The starting design was a nanobody of 112 residues directed at a DUF4878 domain-containing protein from an unclassified Paenibacillus, possibly one domain of a longer chain. It met the target with all three CDR loops and a framework tryptophan. All structures and binding effects here came from computation rather than measurement.

Target sequence: MLDGFRTIKQQKLSDDPELNSVVVSYLDDFNDIYKWSEYASDDFIAKVYMWCSGDTSESKTIDEMKALYAEISKETANITDYEINEMNKINADEYEVVVYRSWDNGSDDTAVYSMIKMDGVWKVDDRY

Starting nanobody: EVQLVESGGGLVQAGGSLRLSCVASGILPDGDLLAWYRQPPGNERDWVATIVNSYERYADSVKGRFTVSRDNAKNTLYLQMNSLEPEDTATYYCWDFQRNIWGQGTLVTVSS

Predicted structure:
Amino acid sequence: MLDGFRTIKQQKLSDDPELNSVVVSYLDDFNDIYKWSEYASDDFIAKVYMWCSGDTSESKTIDEMKALYAEISKETANITDYEINEMNKINADEYEVVVYRSWDNGSDDTAVYSMIKMDGVWKVDDRY
Amino acid sequence: EVQLVESGGGLVQAGGSLRLSCVASGILPDGDLLAWYRQPPGNERDWVATIVNSYERYADSVKGRFTVSRDNAKNTLYLQMNSLEPEDTATYYCWDFQRNIWGQGTLVTVSS
Repeated sequence: MLDGFRTIKQQKLSDDPELNSVVVSYLDDFNDIYKWSEYASDDFIAKVYMWCSGDTSESKTIDEMKALYAEISKETANITDYEINEMNKINADEYEVVVYRSWDNGSDDTAVYSMIKMDGVWKVDDRY
Repeated sequence: EVQLVESGGGLVQAGGSLRLSCVASGILPDGDLLAWYRQPPGNERDWVATIVNSYERYADSVKGRFTVSRDNAKNTLYLQMNSLEPEDTATYYCWDFQRNIWGQGTLVTVSS
């Protein structure tokens, strides 16, 4: 039996190779905020922190937010696989990306990420 | 796929207790981060409590009075609310972080 076999499905990518690289890198690094945060806006990092911690205070730096999220995320499930199902252009500087995700707790879901181009660089900016 | 449904809200006098339930239509496996939020009338939605596995965190305004818990066998998240105050009047929502899904809410009214 192929118990060690890992299936990575072909991704449905856009015509923009830099956007594609950012989306794939974010998803490949999803389980480590110190890595995926390189591909995300500060606003998205703050949103993820607030969603997990409930802390709406304005007193924490981005590095402090990452550290607390990293501690909380030791308790959360990790993704084991993903499939990019759609990359939908909204305008020149904005895409929505539909991603199917499999988790190590046996669950799966679909998320929609908002990608925005900030100062010439694509970043993950929101998740619906 | 997964839907969340809150229940247990109602009218209660100050000092009273209520237990809210949030039942999921699908499996709520270990490692999902779940939360309670509330929206007081005419105000924005405020965080109340978070639970993931053994990690629990509470807003300062409810600490010591509210307890979050979960029953994995029943796919249910609970919020035990004691020593209720009129300021706790709100619609209470449960939320799943991983899936970014909200319940429809259950209204709690605390009268003086």

Numbering runs sequentially along each chain, not by an antibody scheme. CDR1 lay against the target's Asn105 and Ala77, with its Leu33 touching Cys52 and Thr76 of the target. CDR2 followed the target helix bearing Ile72 and Glu75, and framework Trp47 rested on the target's Ser53 and Gly54. CDR3 covered the target's Trp51 and made backbone hydrogen bonds to its Arg101 and Arg127. Each step below altered the nanobody and was compared with the reference, the best design up to that point.

The first step, p.Leu33Tyr in CDR1, brought a large predicted loss. Leucine had nestled against the target's Cys52 and Thr76, whereas the tyrosine variant could not be placed reliably. A rigid ring with a polar tip was probably a poor fit for this space.

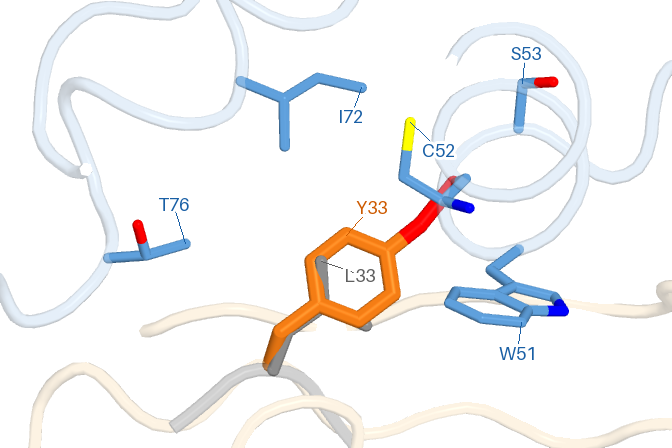
The p.Leu33Tyr substitution near target Trp51, Cys52, Ile72 and Thr76, with the old side chain gray, the new one orange and target residues blue. Each close-up shows one of several predicted models, with close polar atoms joined by dashes; the description keeps to bonds found in a majority of the models.

With p.Leu28Ile + p.Asn53Gly + p.Ser54Asp, the modelled interface held about level. Position 28 in CDR1 made no lasting contact either way. In CDR2, Gly53 gave up asparagine's hydrogen bond to the backbone of target Glu75, and Asp54 only grazed that residue, as serine had. A new bond from the binder's Arg99 to the backbone of target Asp108 may have offset this and other losses.

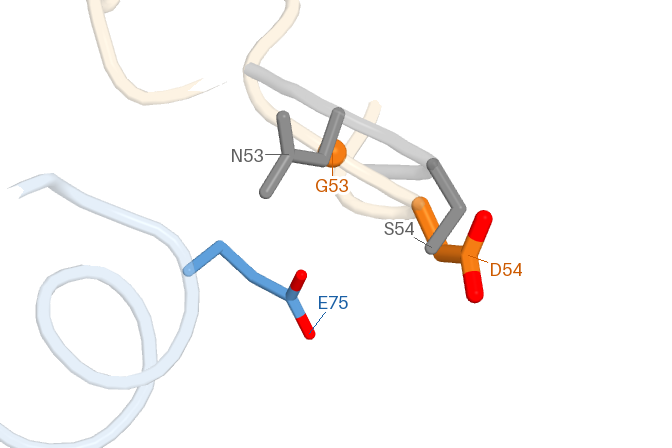
The p.Asn53Gly + p.Ser54Asp substitutions beside target Glu75.

For p.Asn53Tyr alone, the predicted effect was negative. The ring leaned on target Glu75 in place of the hydrogen bond, and the binder's Asp30 and Asp32 both lost their bonds to target Asn105. Since the glycine variant had managed without the Glu75 bond, bulk seemed the likelier problem.

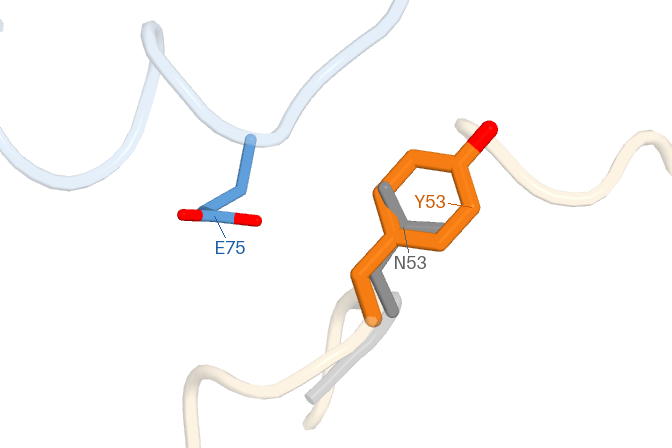
The p.Asn53Tyr substitution beside target Glu75.

The combination p.Asp30Ser + p.Leu33Ile + p.Trp95Met made little predicted difference. Ile33 preserved the contacts with target Cys52 and Thr76, as a similarly sized aliphatic residue might. Ser30 lost the backbone bond to target Asn105, and Met95 in CDR3 let go of target Trp51, while the binder's Arg99 gained a salt bridge with target Asp109.

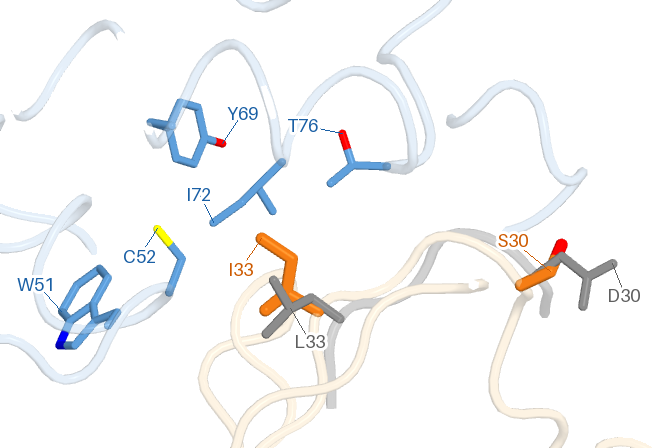
The p.Leu33Ile + p.Asp30Ser substitutions, with target Trp51, Cys52, Tyr69, Ile72 and Thr76.

The predicted effect of p.Trp95Tyr was neutral. Tryptophan's contact with target Trp51 gave way to a hydrogen bond from tyrosine to target Arg127, and the binder's Phe97 reached target Tyr69. This looked like an even trade.

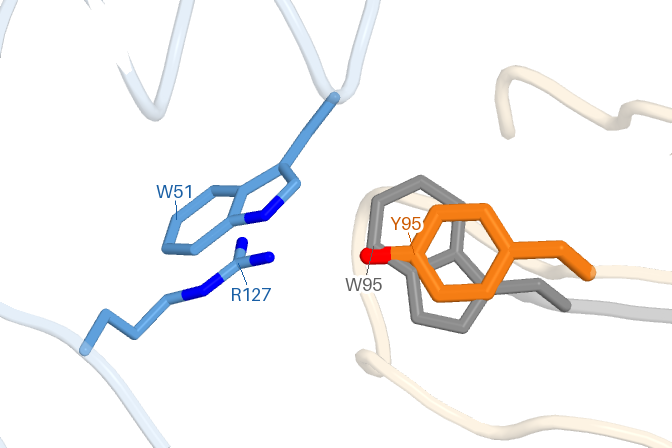
The p.Trp95Tyr substitution near target Trp51 and Arg127.

The variant p.Ser54Gly + p.Arg57Trp + p.Asn100His was inferior by the score. In CDR2, Gly54 lost a faint contact with target Glu75, and Trp57 traded arginine's bond to the backbone of target Ser53 for contact with Ile72, which the binder's Tyr55 vacated. In CDR3, His100 kept asparagine's contact with target Tyr128 while adding Trp51 and hydrogen bonds to Arg127. More contacts did not mean a better design, and no single substitution could be blamed.

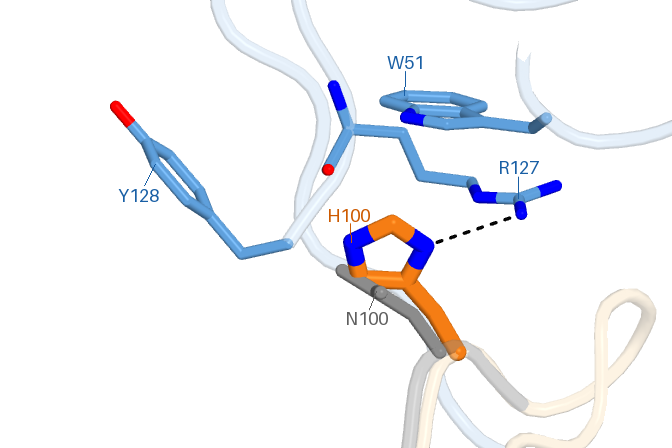
The p.Asn100His substitution among target Trp51, Arg127 and Tyr128.

After p.Asp32Ile + p.Tyr55Phe + p.Gln98Arg, the modelled interface deteriorated sharply. The original residues had touched the target at Asn105, Ile72 and Trp103 respectively, but the variant had no trustworthy placement. Gln98 in CDR3 had also bonded through its backbone to target Arg101 and Arg127, so another positive charge may have been unwelcome there, although this step did not isolate it.

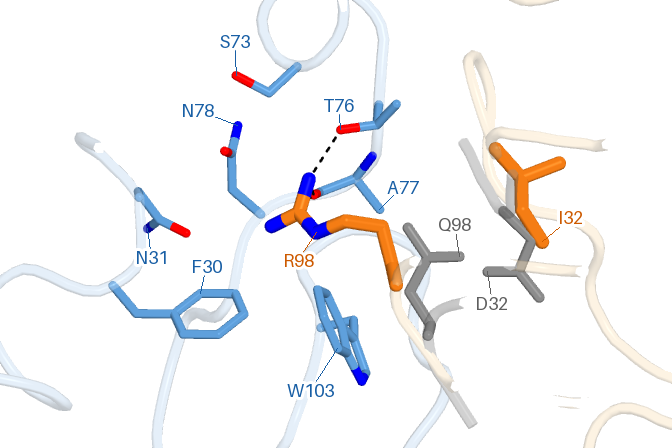
The p.Gln98Arg + p.Asp32Ile substitutions, with target Phe30, Thr76, Ala77 and Trp103.

Next, p.Asp32Tyr + p.Trp95Phe + p.Arg99Gly gave neither a predicted gain nor a loss. Tyr32 merely brushed target Asn105 where aspartate had bonded, Phe95 loosened the contact with target Trp51, and Gly99 dropped arginine's faint contacts. The binder's Gln98 gained a bond to target Ser107. None of the three old side chains appeared essential.

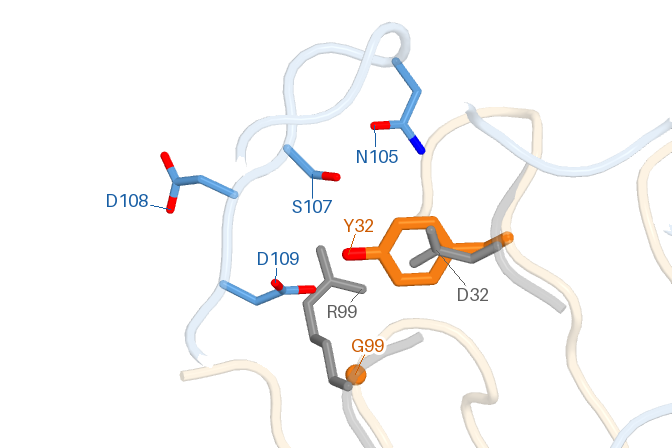
The p.Asp32Tyr + p.Arg99Gly substitutions near target Asn105, Ser107, Asp108 and Asp109.

A large predicted loss followed p.Asp30Thr + p.Leu33Glu + p.Arg57Tyr. These positions had touched the target's Asn105, Cys52 and Thr76, and Ser53, but the new complex was too uncertain to read. Burying a charge in place of Leu33 was a plausible cause, though not one tested alone.

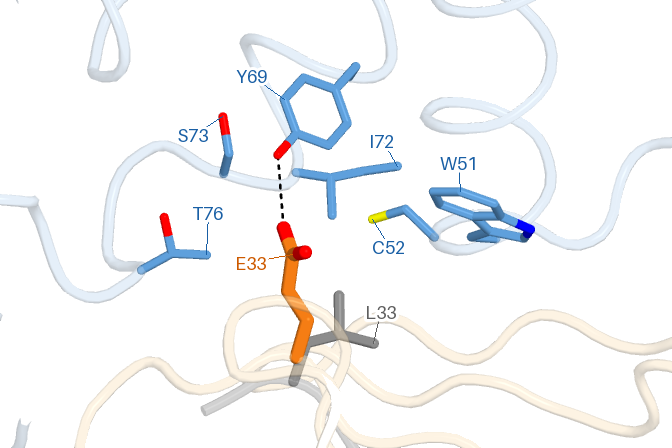
The p.Leu33Glu substitution among target Trp51, Cys52, Tyr69, Ile72 and Thr76.

On its own, p.Asp30Ser left the modelled interface about as good as before. The bonds from binder positions 30 and 32 to target Asn105 both disappeared, which suggested that they contributed little.

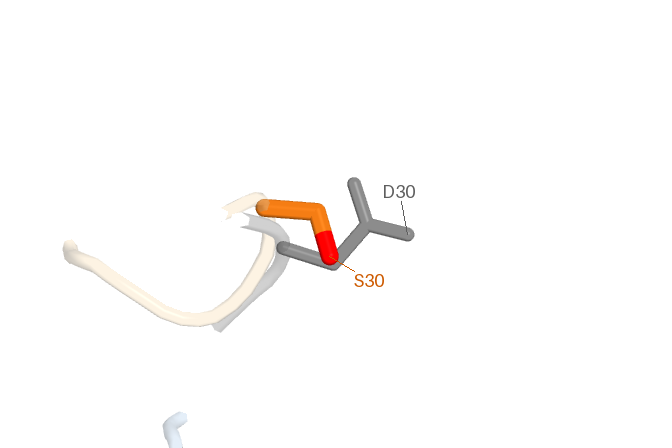
The p.Asp30Ser substitution, with no target residue close enough to be drawn.

The predicted effect of p.Val52Asp in CDR2 was strongly negative. Valine had sat against target Glu75 and Thr76, and with aspartate no dependable binding mode emerged. A carboxylate there would probably be stripped of water while facing another negative charge.

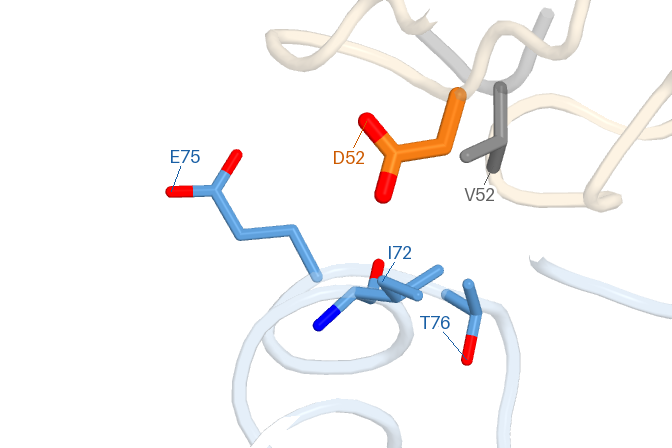
The p.Val52Asp substitution near target Ile72, Glu75 and Thr76.

With p.Pro29Tyr + p.Gly31Trp + p.Asn53Arg, the modelled interface deteriorated. Tyr29 touched target Asn105 less than proline had, while Arg53 kept the bond to the backbone of target Glu75. Trp31 lay against target Ala77 and Asn105 but lost glycine's backbone-to-backbone bond with Ala77. That close approach may need a small residue, although the other substitutions could have contributed.

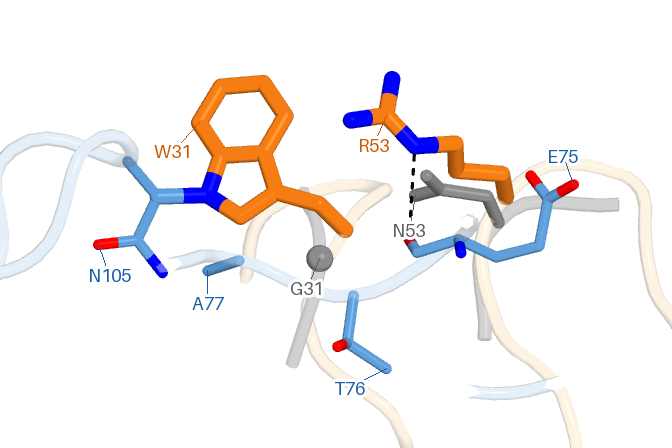
The p.Gly31Trp + p.Asn53Arg substitutions, with target Glu75, Thr76, Ala77 and Asn105.

The substitution p.Thr50Leu in CDR2 produced a predicted gain. Threonine had hardly reached target Cys52, whereas the longer, nonpolar leucine settled against it, probably filling a gap. The binder's Arg57 also moved from target Ser53 to Leu68. This design became the reference.

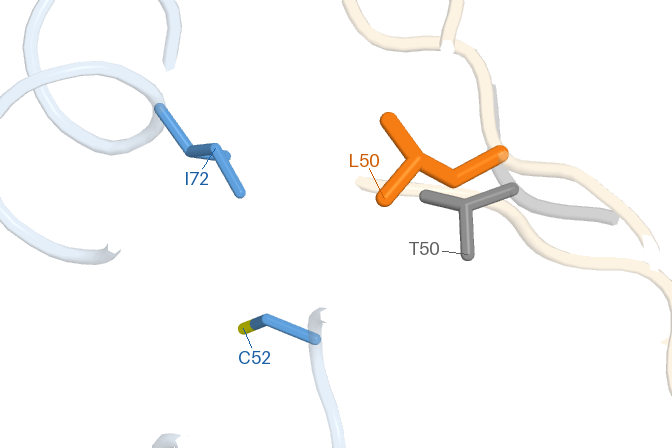
The p.Thr50Leu substitution near target Cys52 and Ile72.

On that background, p.Arg57Leu had no clear predicted effect and was not kept. Leucine lost arginine's contact with target Leu68 and only skimmed Cys52 and Ser53, while the binder's Pro29 gained contact with target Ser107.

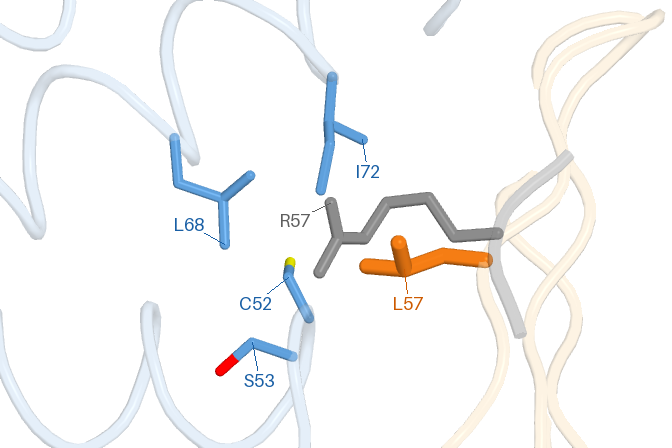
The p.Arg57Leu substitution near target Cys52, Ser53, Leu68 and Ile72.

With p.Leu28Ser in CDR1, the modelled interface improved greatly. Leucine had found no steady partner, but serine lay against target Asn105 and hydrogen-bonded to it, displacing the binder's Pro29 as a contact. Binder Trp47 also gained target Cys52, and binder Arg99 formed a salt bridge with target Asp109. A small polar residue apparently seated the loop better than leucine or isoleucine. The new reference carried Ser28 and Leu50.

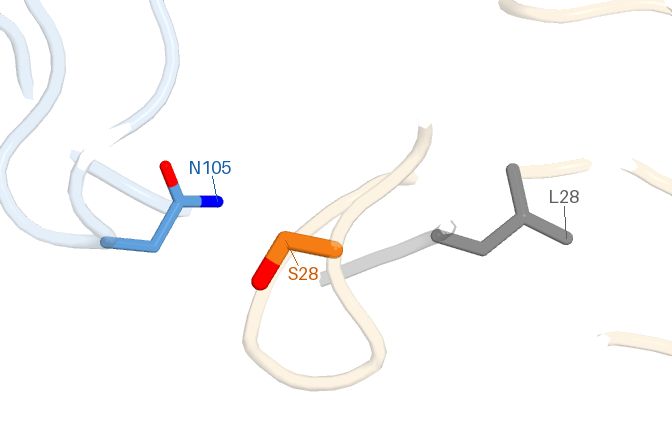
The p.Leu28Ser substitution beside target Asn105.

Against this reference, p.Arg57Lys gave a predicted loss. Lysine kept the charge but only grazed target Leu68, and the binder's Trp47 lost target Cys52. Positive charge alone was apparently not enough.

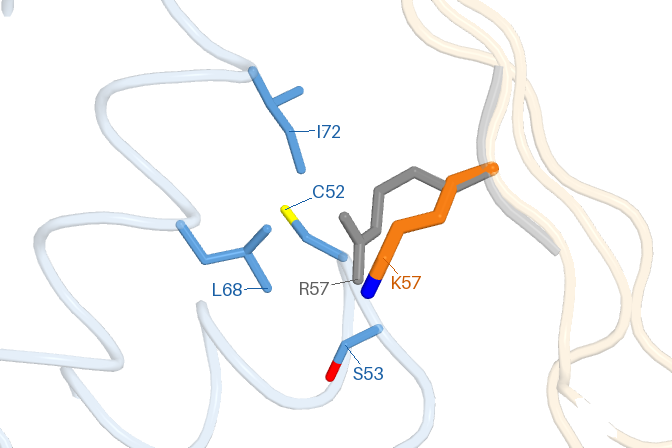
The p.Arg57Lys substitution near target Cys52, Ser53, Leu68 and Ile72.

The p.Arg57Ile variant was inferior by the score. Isoleucine lost target Leu68 and made only glancing contact with Cys52 and Ile72. Arginine's reach may have mattered, but leucine had lost the same contact without penalty on the earlier reference, so the contacts did not fully explain this result.

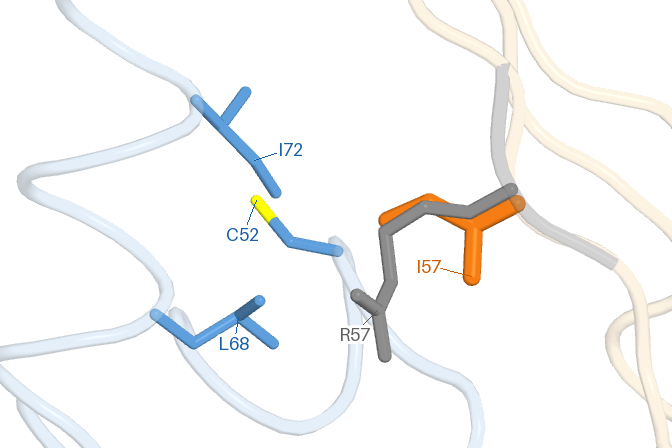
The p.Arg57Ile substitution near target Cys52, Leu68 and Ile72.

For p.Asp32Ile + p.Asn53Asp + p.Gln98Phe, the predicted effect was positive. Phe98 retained glutamine's backbone bonds to target Arg101 and Arg127 and its contact with Trp103, while the ring also reached Phe30, Tyr69 and Thr76. The binder's Leu33 and Leu50 both gained target Ile72. Ile32 lost the bond to target Asn105, and Asp53 replaced hydrogen bonds to target Glu75 with a close approach of like charges. Filling the aromatic pocket seemed the likeliest source of the gain, but it was not isolated, and all three substitutions were carried forward.

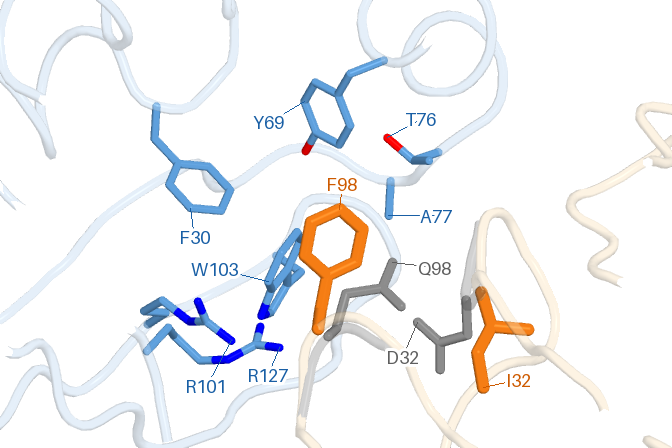
The p.Gln98Phe + p.Asp32Ile substitutions, with target Phe30, Tyr69, Thr76, Arg101, Trp103 and Arg127.

This design was the best overall. It carried p.Leu28Ser + p.Asp32Ile + p.Thr50Leu + p.Asn53Asp + p.Gln98Phe, was far superior to the start by the score, and had a confidently modelled interface.

Final nanobody: EVQLVESGGGLVQAGGSLRLSCVASGISPDGILLAWYRQPPGNERDWVALIVDSYERYADSVKGRFTVSRDNAKNTLYLQMNSLEPEDTATYYCWDFFRNIWGQGTLVTVSS

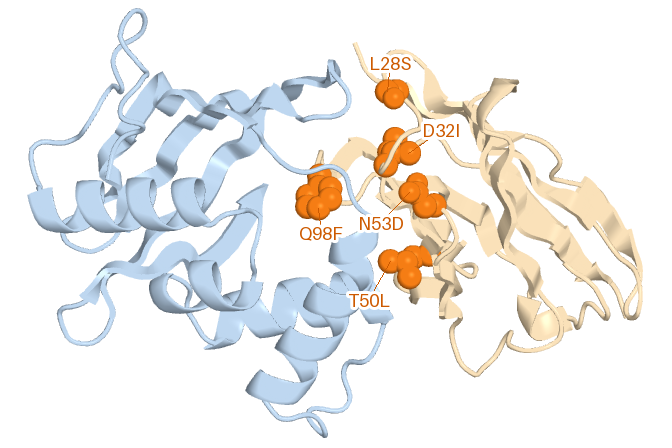
The whole final complex, with the target pale blue, the binder pale orange and side chains that differ from the start as orange spheres.

Against this target, the predictions favor a well-filled nonpolar center. Binder positions 33, 50 and 52 suit medium aliphatic side chains against the target's Cys52, Ile72 and Thr76. Phenylalanines at binder positions 97 and 98 cover the target's Trp51, Phe30, Tyr69 and Trp103 while their backbones bond to its strands. At the edges, the predictions favor a small polar residue at 28 beside target Asn105 and arginine at 57 over lysine or isoleucine, and probably glycine at 31. Binder positions 30, 32 and 95 appear more forgiving. They argue against tyrosine at 33 or 53 and aspartate at 52 and, less certainly because other substitutions came with them, against glutamate at 33 and arginine at 98.